# Nanobody design against a Sebaldella DUF503 protein

A methionine on the face of a helix marks the binding site on this target, a DUF503 domain-containing protein from Sebaldella. Charged side chains flank it, and tyrosine-bearing loops lie alongside. The binder is a 113-residue nanobody. All structures and outcomes here come from computation, and no affinity has been measured.

Target sequence: MYVSVLKLKMKLPYSESLKDKRMVKNSVRDKIERNYKALVKEIDTQDNKKVLSLGVIYASSAQTNAEQQINKILEYLERNYDYEFYETEKYIEKF

Starting nanobody: QVQLQESGGGLVQPGGSLRLSCAASGTPDDYSIMGWYRQAPGKERELVASIIGPGDIDYAESVEGRFTISRDNVKNTLYLQMNSLKPEDTAMYYCRDAMRPSWGQGTQVTVSS

Residues are numbered sequentially along each chain, without an antibody numbering scheme. Each candidate carries mutations in the nanobody and is compared with the reference, the best design so far, which is initially the starting sequence.

## 1. Y31F and P101G

Relative to the reference, Y31F with P101G is predicted to strongly disfavor complex formation. In the reference, CDR1 Tyr31 lies against target Arg34 and hydrogen-bonds through its backbone to Lys31, while CDR3 Pro101 rests on target Tyr14, Asp82 and Tyr83. Glycine removes the proline ring and may loosen the loop, but the candidate has no reliable pose to confirm this.

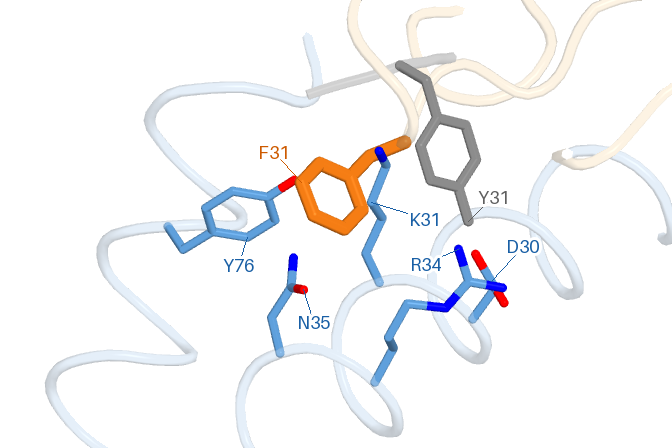
Y31F overlaid on the reference pose near target Lys31 and Arg34, with the old side chain gray, the new one orange and target residues blue. Here and below, any dashes link polar atoms that lie close in one sampled model; the text counts only contacts that most of the models share.

## 2. D30F and G35L

D30F and G35L make the nanobody a much poorer binder in the prediction. Its Asp30 forms a salt bridge with target Lys31, which phenylalanine cannot replace. Gly35, also in CDR1, only grazes target Met23, and leucine may crowd that spot. The new placement is uncertain.

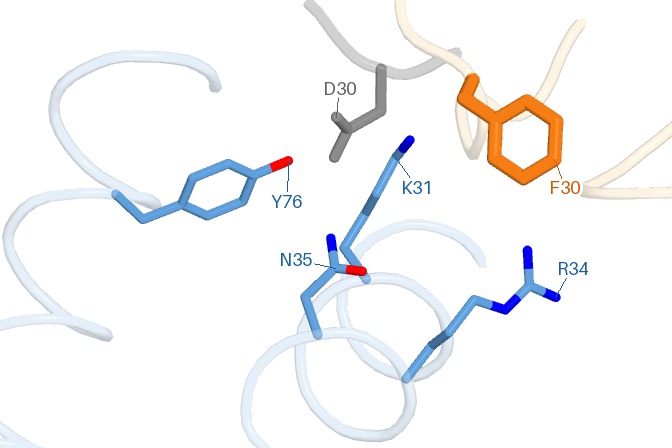
D30F overlaid on the reference pose near target Lys31, Arg34, Asn35 and Tyr76.

## 3. G35P and P101A

With G35P and P101A, predicted affinity falls. Pro35 gains packing against target Met23, while Ala101 keeps target Tyr14 and Tyr83 but loses Asp82. Nanobody Ile33 also leaves target Ser27, and Arg96 loses its salt bridge to target Asp20. These losses apparently outweigh the added packing.

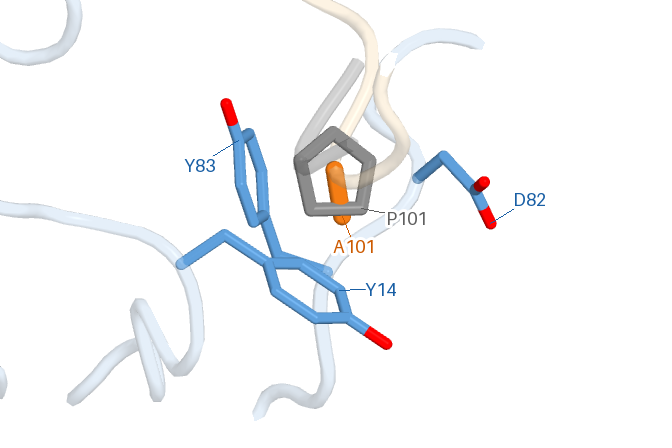
P101A beside target Tyr14, Asp82 and Tyr83.

## 4. D97G and R100S

D97G with R100S seems to disfavor the modelled complex. CDR3 position 97 stays marginal to target Tyr83, but Ser100 loses the hydrogen bonds that Arg100 makes with Tyr83 and the target's Asn80 backbone. Nanobody Arg96 lets go of target Asp20, Met23 and Tyr83, and framework Glu44 approaches the like-charged target Glu16. New contacts, including a salt bridge from nanobody Asp56 to target Arg22, evidently do not compensate.

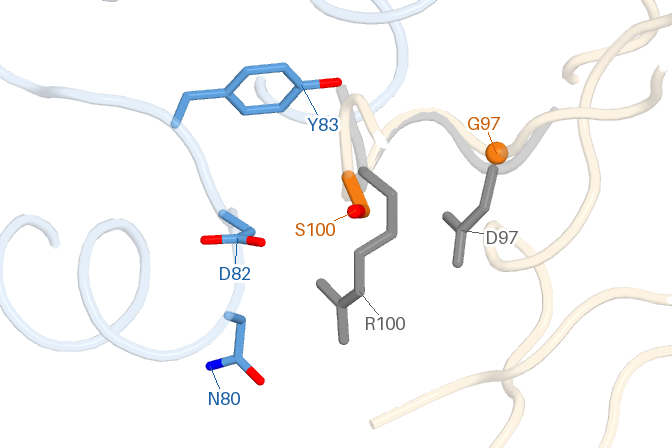
R100S and D97G near target Asn80, Asp82 and Tyr83.

## 5. D29N and R96Y

D29N and R96Y yield a far weaker predicted binder, with no dependable pose. CDR1 Asp29 only brushes target Asn80, whereas CDR3 Arg96 pairs with target Asp20, lies against Met23 and hydrogen-bonds to Tyr83. Losing that positive charge is the likelier cause, though the mutations are not tested separately.

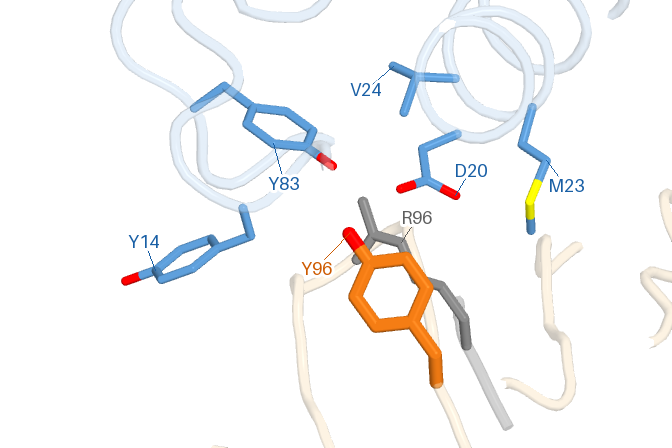
R96Y near target Asp20, Met23 and Tyr83.

## 6. D97F and P101L

When D97F and P101L are introduced, computed affinity drops sharply. Phenylalanine adds bulk where Asp97 hardly reaches target Tyr83, and leucine replaces the compact proline against target Tyr14, Asp82 and Tyr83. Either could distort CDR3, but the pose is too uncertain to tell.

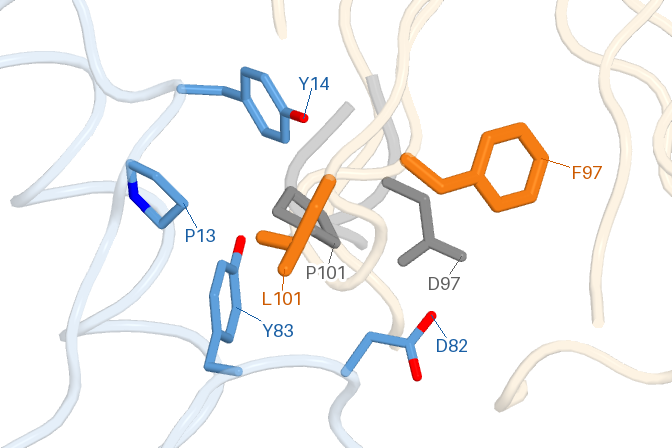
P101L and D97F near target Tyr14, Asp82 and Tyr83.

## 7. D29G and D30L

Compared with the reference, D29G with D30L is expected to hinder complex formation. Both CDR1 carboxylates disappear, the one at the fringe of target Asn80 and the one paired with target Lys31. Leaving the lysine without a partner plausibly matters, although no trustworthy pose emerges.

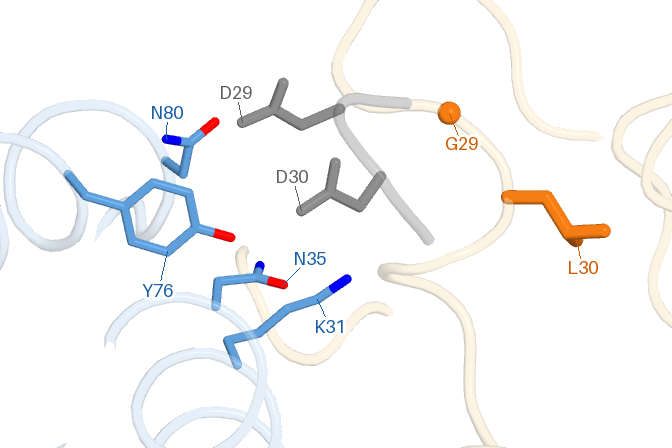
D30L and D29G overlaid on the reference pose near target Lys31, Tyr76 and Asn80.

## 8. D29L and S102F

D29L and S102F make the nanobody a much worse binder in the model, and its placement becomes unreliable. Both put hydrophobic groups at the rim, where Asp29 skims target Asn80 and CDR3 Ser102 skims target Tyr14. Such faint contacts do not explain the large loss.

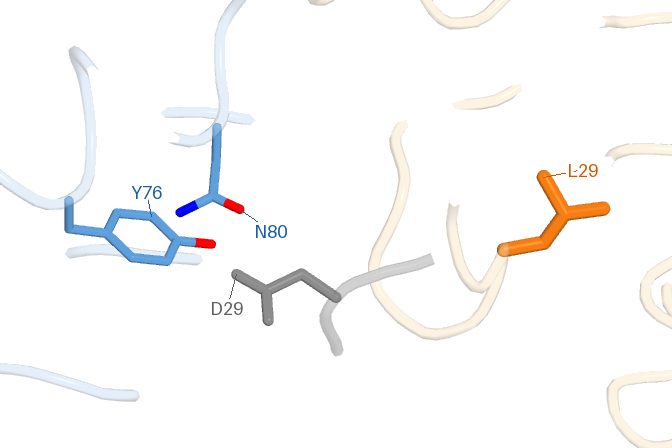
D29L overlaid on the reference pose near target Tyr76 and Asn80.

## 9. D97W and R100M

With D97W and R100M, predicted affinity falls steeply and no pose is convincing. Methionine cannot reproduce the arginine's hydrogen bond to the target's Asn80 backbone. Tryptophan is far larger than Asp97, which sits at the edge of target Tyr83, and may not fit the loop. Their separate effects are unknown.

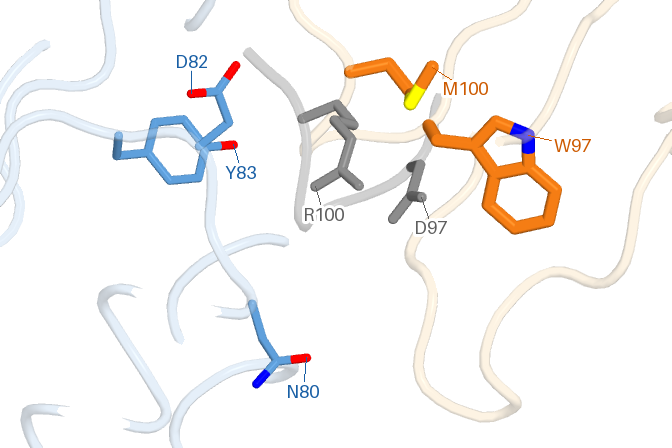
R100M and D97W near target Asn80, Asp82 and Tyr83.

## 10. D30F and P101V

D30F with P101V seems to weigh heavily against the predicted complex. The pair removes both the charge facing target Lys31 and the proline on target Tyr14, Asp82 and Tyr83. Valine is close to proline in size but does not constrain the backbone in the same way. The new contacts cannot be assigned reliably.

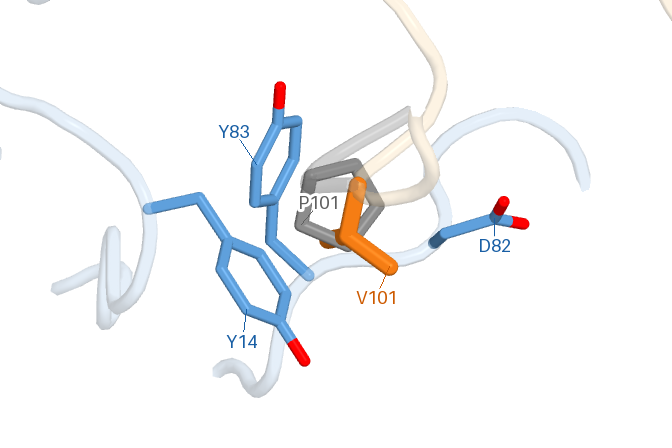
P101V beside target Tyr14, Asp82 and Tyr83.

## 11. I33L and R100G

I33L and R100G give a far poorer predicted binder, without a credible pose. Leucine reshapes the CDR1 side chain lying on target Met23 and Ser27. Glycine removes the side chain that reaches target Asn80, and its flexibility may unsettle the backbone hydrogen bond to target Tyr83.

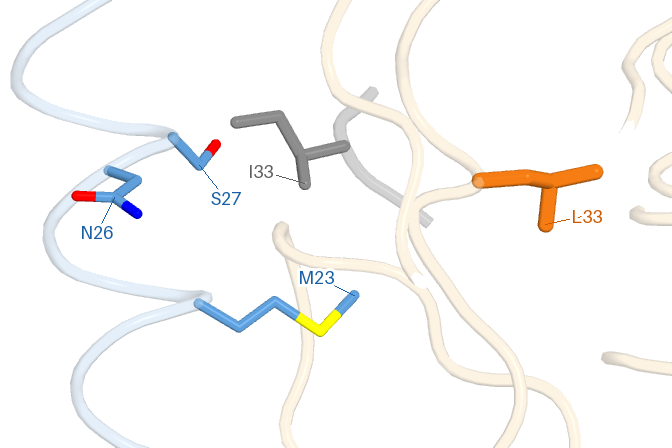
I33L overlaid on the reference pose near target Met23, Asn26 and Ser27.

## 12. I33A and R100L

When I33A and R100L are introduced, predicted affinity rises. Ala33 keeps target Ser27 but gives up Met23, and Leu100 keeps the backbone hydrogen bond to target Tyr83 but loses the one to Asn80. The arginine is therefore dispensable here. These lost contacts do not explain the gain, though a smaller residue at 33 may let the helix sit more comfortably. Both mutations carry forward in the new reference.

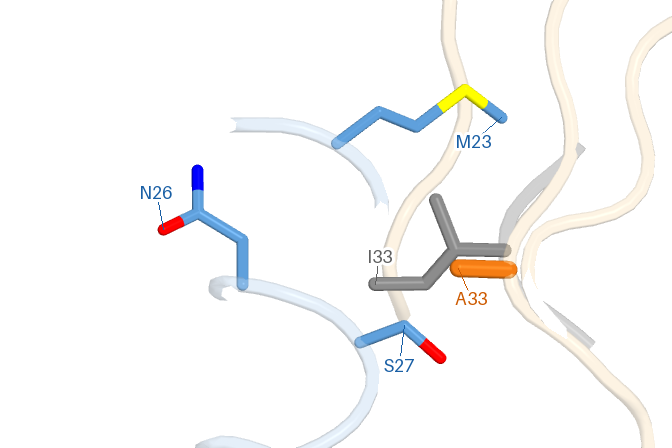
I33A beside target Met23, Asn26 and Ser27.

## 13. D30G and D97A

Relative to the new reference, D30G with D97A is predicted to disfavor binding. Nanobody Asp30 pairs with target Lys31 and now also hydrogen-bonds to and packs against Tyr76, whereas Gly30 scarcely reaches the lysine. Neighboring Asp29 takes over the salt bridge and hydrogen bond, suggesting that this patch attracts a carboxylate. Ala97 adds only a glancing contact with target Met23.

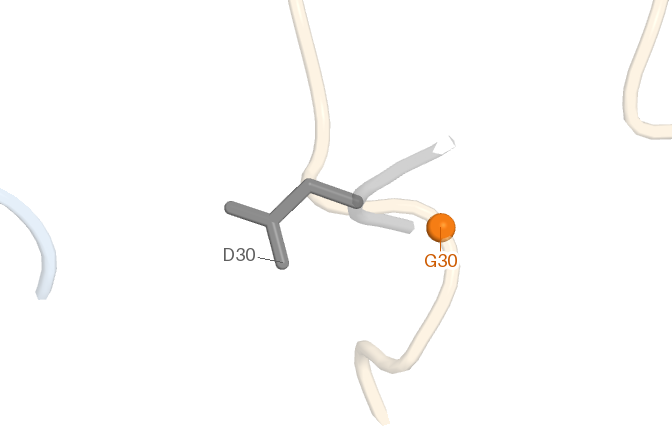
D30G with the old binder overlaid on the new pose, where no target residue is close enough to be drawn.

## 14. Y31N and M34A

Y31N and M34A make the nanobody a weaker binder in the prediction. Asn31 preserves the backbone hydrogen bond to target Lys31, and position 34 remains peripheral to target Met23. The lysine's salt bridge, however, passes from nanobody Asp30 to Asp29. The larger side chains may help hold CDR1 in register.

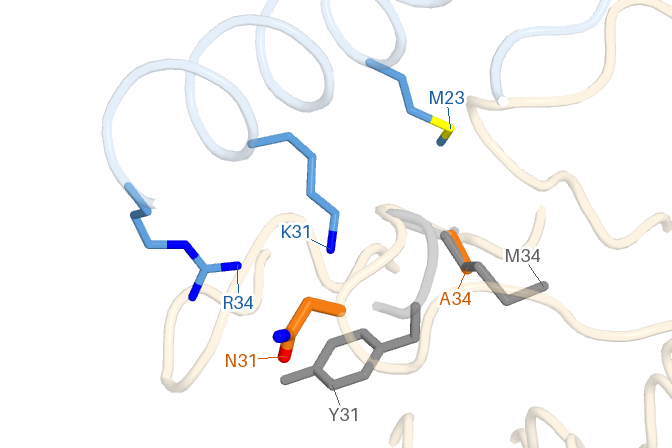
Y31N and M34A near target Met23, Lys31 and Arg34.

## 15. A98F and S102W

With A98F and S102W, computed affinity rises. Phe98 retains the backbone hydrogen bond to target Tyr83 and adds a ring against Met23 and Val24, a nonpolar patch suited to it. Trp102 extends the serine's contact with target Tyr14 to Asp82. Nanobody Leu47 and Ile52 also close onto Met23 as Arg96 leaves it. Fuller packing probably explains the gain, though neither mutation can be credited alone. Both enter the reference.

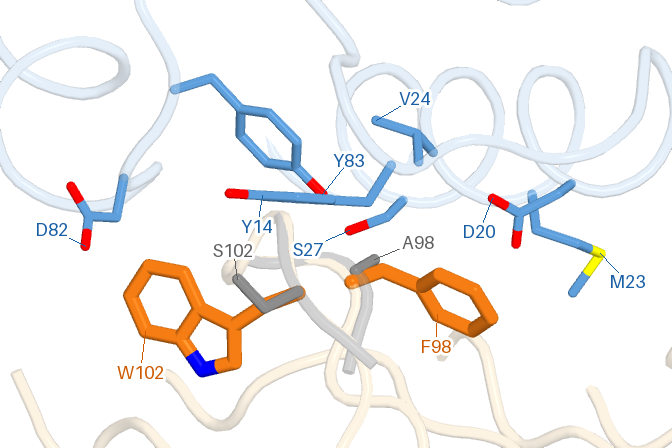
A98F and S102W near target Tyr14, Met23, Val24, Asp82 and Tyr83.

## 16. L100P and W102V

L100P with W102V is expected to strongly disfavor complex formation. Leu100 bonds to target Tyr83 through its backbone, which proline would constrain and deprive of its amide hydrogen. Valine offers much less surface than tryptophan to target Tyr14 and Asp82. Without a secure pose, both explanations remain tentative.

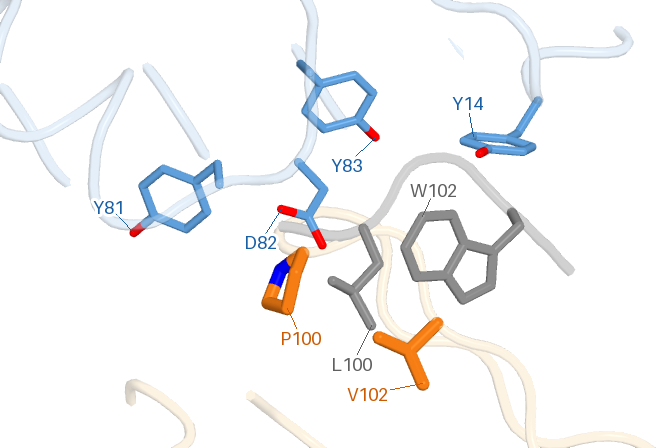
L100P and W102V near target Tyr14, Asp82 and Tyr83.

## 17. M99E and P101A

M99E and P101A produce a much poorer predicted binder. Glu99 keeps the methionine's contact with target Tyr81 and its backbone pairing with Asp82, but trades packing on Asn80 for a salt bridge to Lys31. Nanobody Asp30 loses both its bridge to that lysine and its hydrogen bond to Tyr76, so the carboxylates may compete. Ala101 touches target Tyr14 and Tyr83 but no longer Asp82.

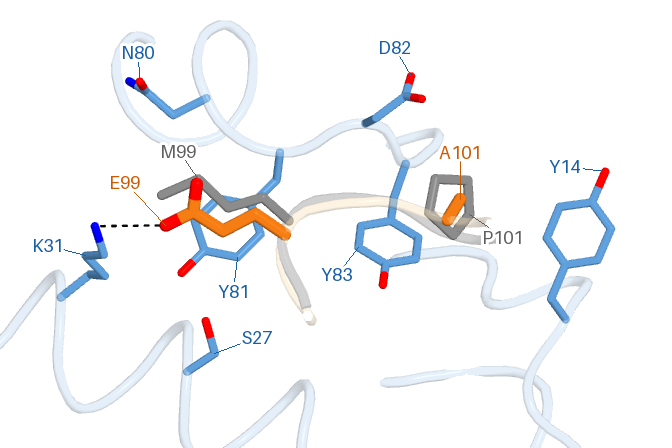
M99E and P101A near target Tyr14, Lys31, Asn80, Tyr81, Asp82 and Tyr83.

## 18. A33I and I52K

When A33I and I52K are introduced, modelled affinity declines. The restored Ile33 touches target Asn26 as well as Ser27. In CDR2, Lys52 exchanges the isoleucine's packing on target Met23, Asn26 and Asp30 for a salt bridge to that aspartate. The nanobody's own Asp30 loses its bonds to target Lys31 and Tyr76, with Asp29 taking the lysine. The new charge pair seems a poor trade.

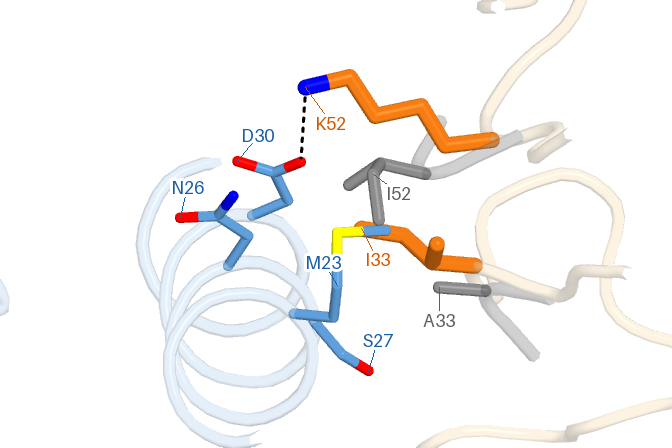
I52K and A33I near target Met23, Asn26, Ser27 and Asp30.

## 19. A33Y and L100P

A33Y with L100P is predicted to work strongly against the complex. Tyrosine may be too large where alanine meets target Ser27, and proline again threatens the backbone hydrogen bond to target Tyr83. No reliable pose is available to distinguish these effects.

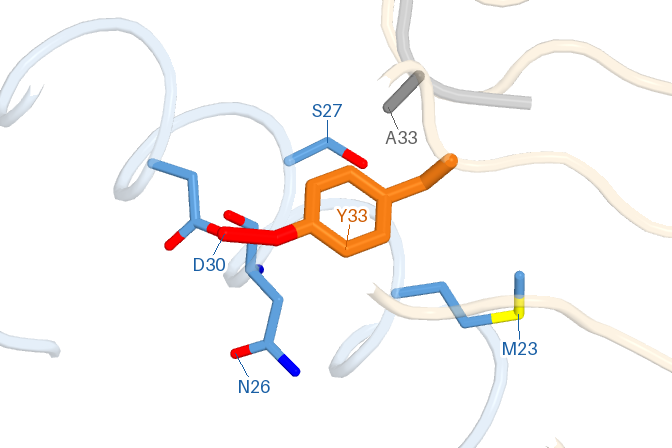
A33Y near target Met23, Asn26, Ser27 and Asp30.

## The resulting design

The best design overall is candidate 15, which carries I33A, A98F, R100L and S102W. It is predicted to bind far better than the starting nanobody, and its interface is modelled with confidence.

Final sequence: QVQLQESGGGLVQPGGSLRLSCAASGTPDDYSAMGWYRQAPGKERELVASIIGPGDIDYAESVEGRFTISRDNVKNTLYLQMNSLKPEDTAMYYCRDFMLPWWGQGTQVTVSS

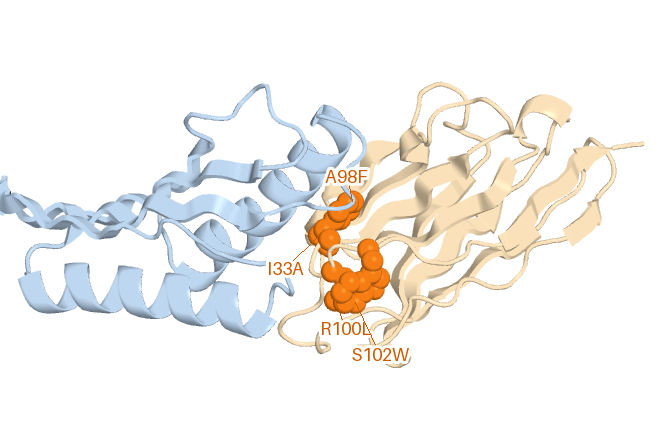
The whole final complex, with the target pale blue, the binder pale orange and the side chains that differ from the start as orange spheres.

## What this target wants from a binder

The predictions favor nonpolar cover for the target's Met23 and Val24, with an aromatic residue at nanobody position 98 and Leu47 and Ile52 against the methionine. They also favor a small residue at 33 facing target Ser27 and a broad ring at 102 against target Tyr14 and Asp82. Because mutations come in pairs, these preferences are best supported in the combinations tested.

Along the target's Asn80 to Tyr83 stretch, the favored CDR3 makes backbone hydrogen bonds from Phe98, Met99 and Leu100, followed by a rigid Pro101. Around this core, nanobody Asp30 pairs with target Lys31, Arg96 with Asp20, and Arg45 with Glu16. Framework Tyr37 and Trp103 add hydrogen bonds to target Asp20 and the Tyr14 backbone, although these residues and Arg45 are never varied.

The predictions argue against removing the charges at 30 or 96, replacing Pro101, or putting proline or glycine at 100. Every candidate that alters Asp29, Gly35 or Asp97 also fares worse, despite their slight contact with the target. New charges at 52 or 99 deserve caution too, since their salt bridges come with lost packing and a displaced nanobody Asp30.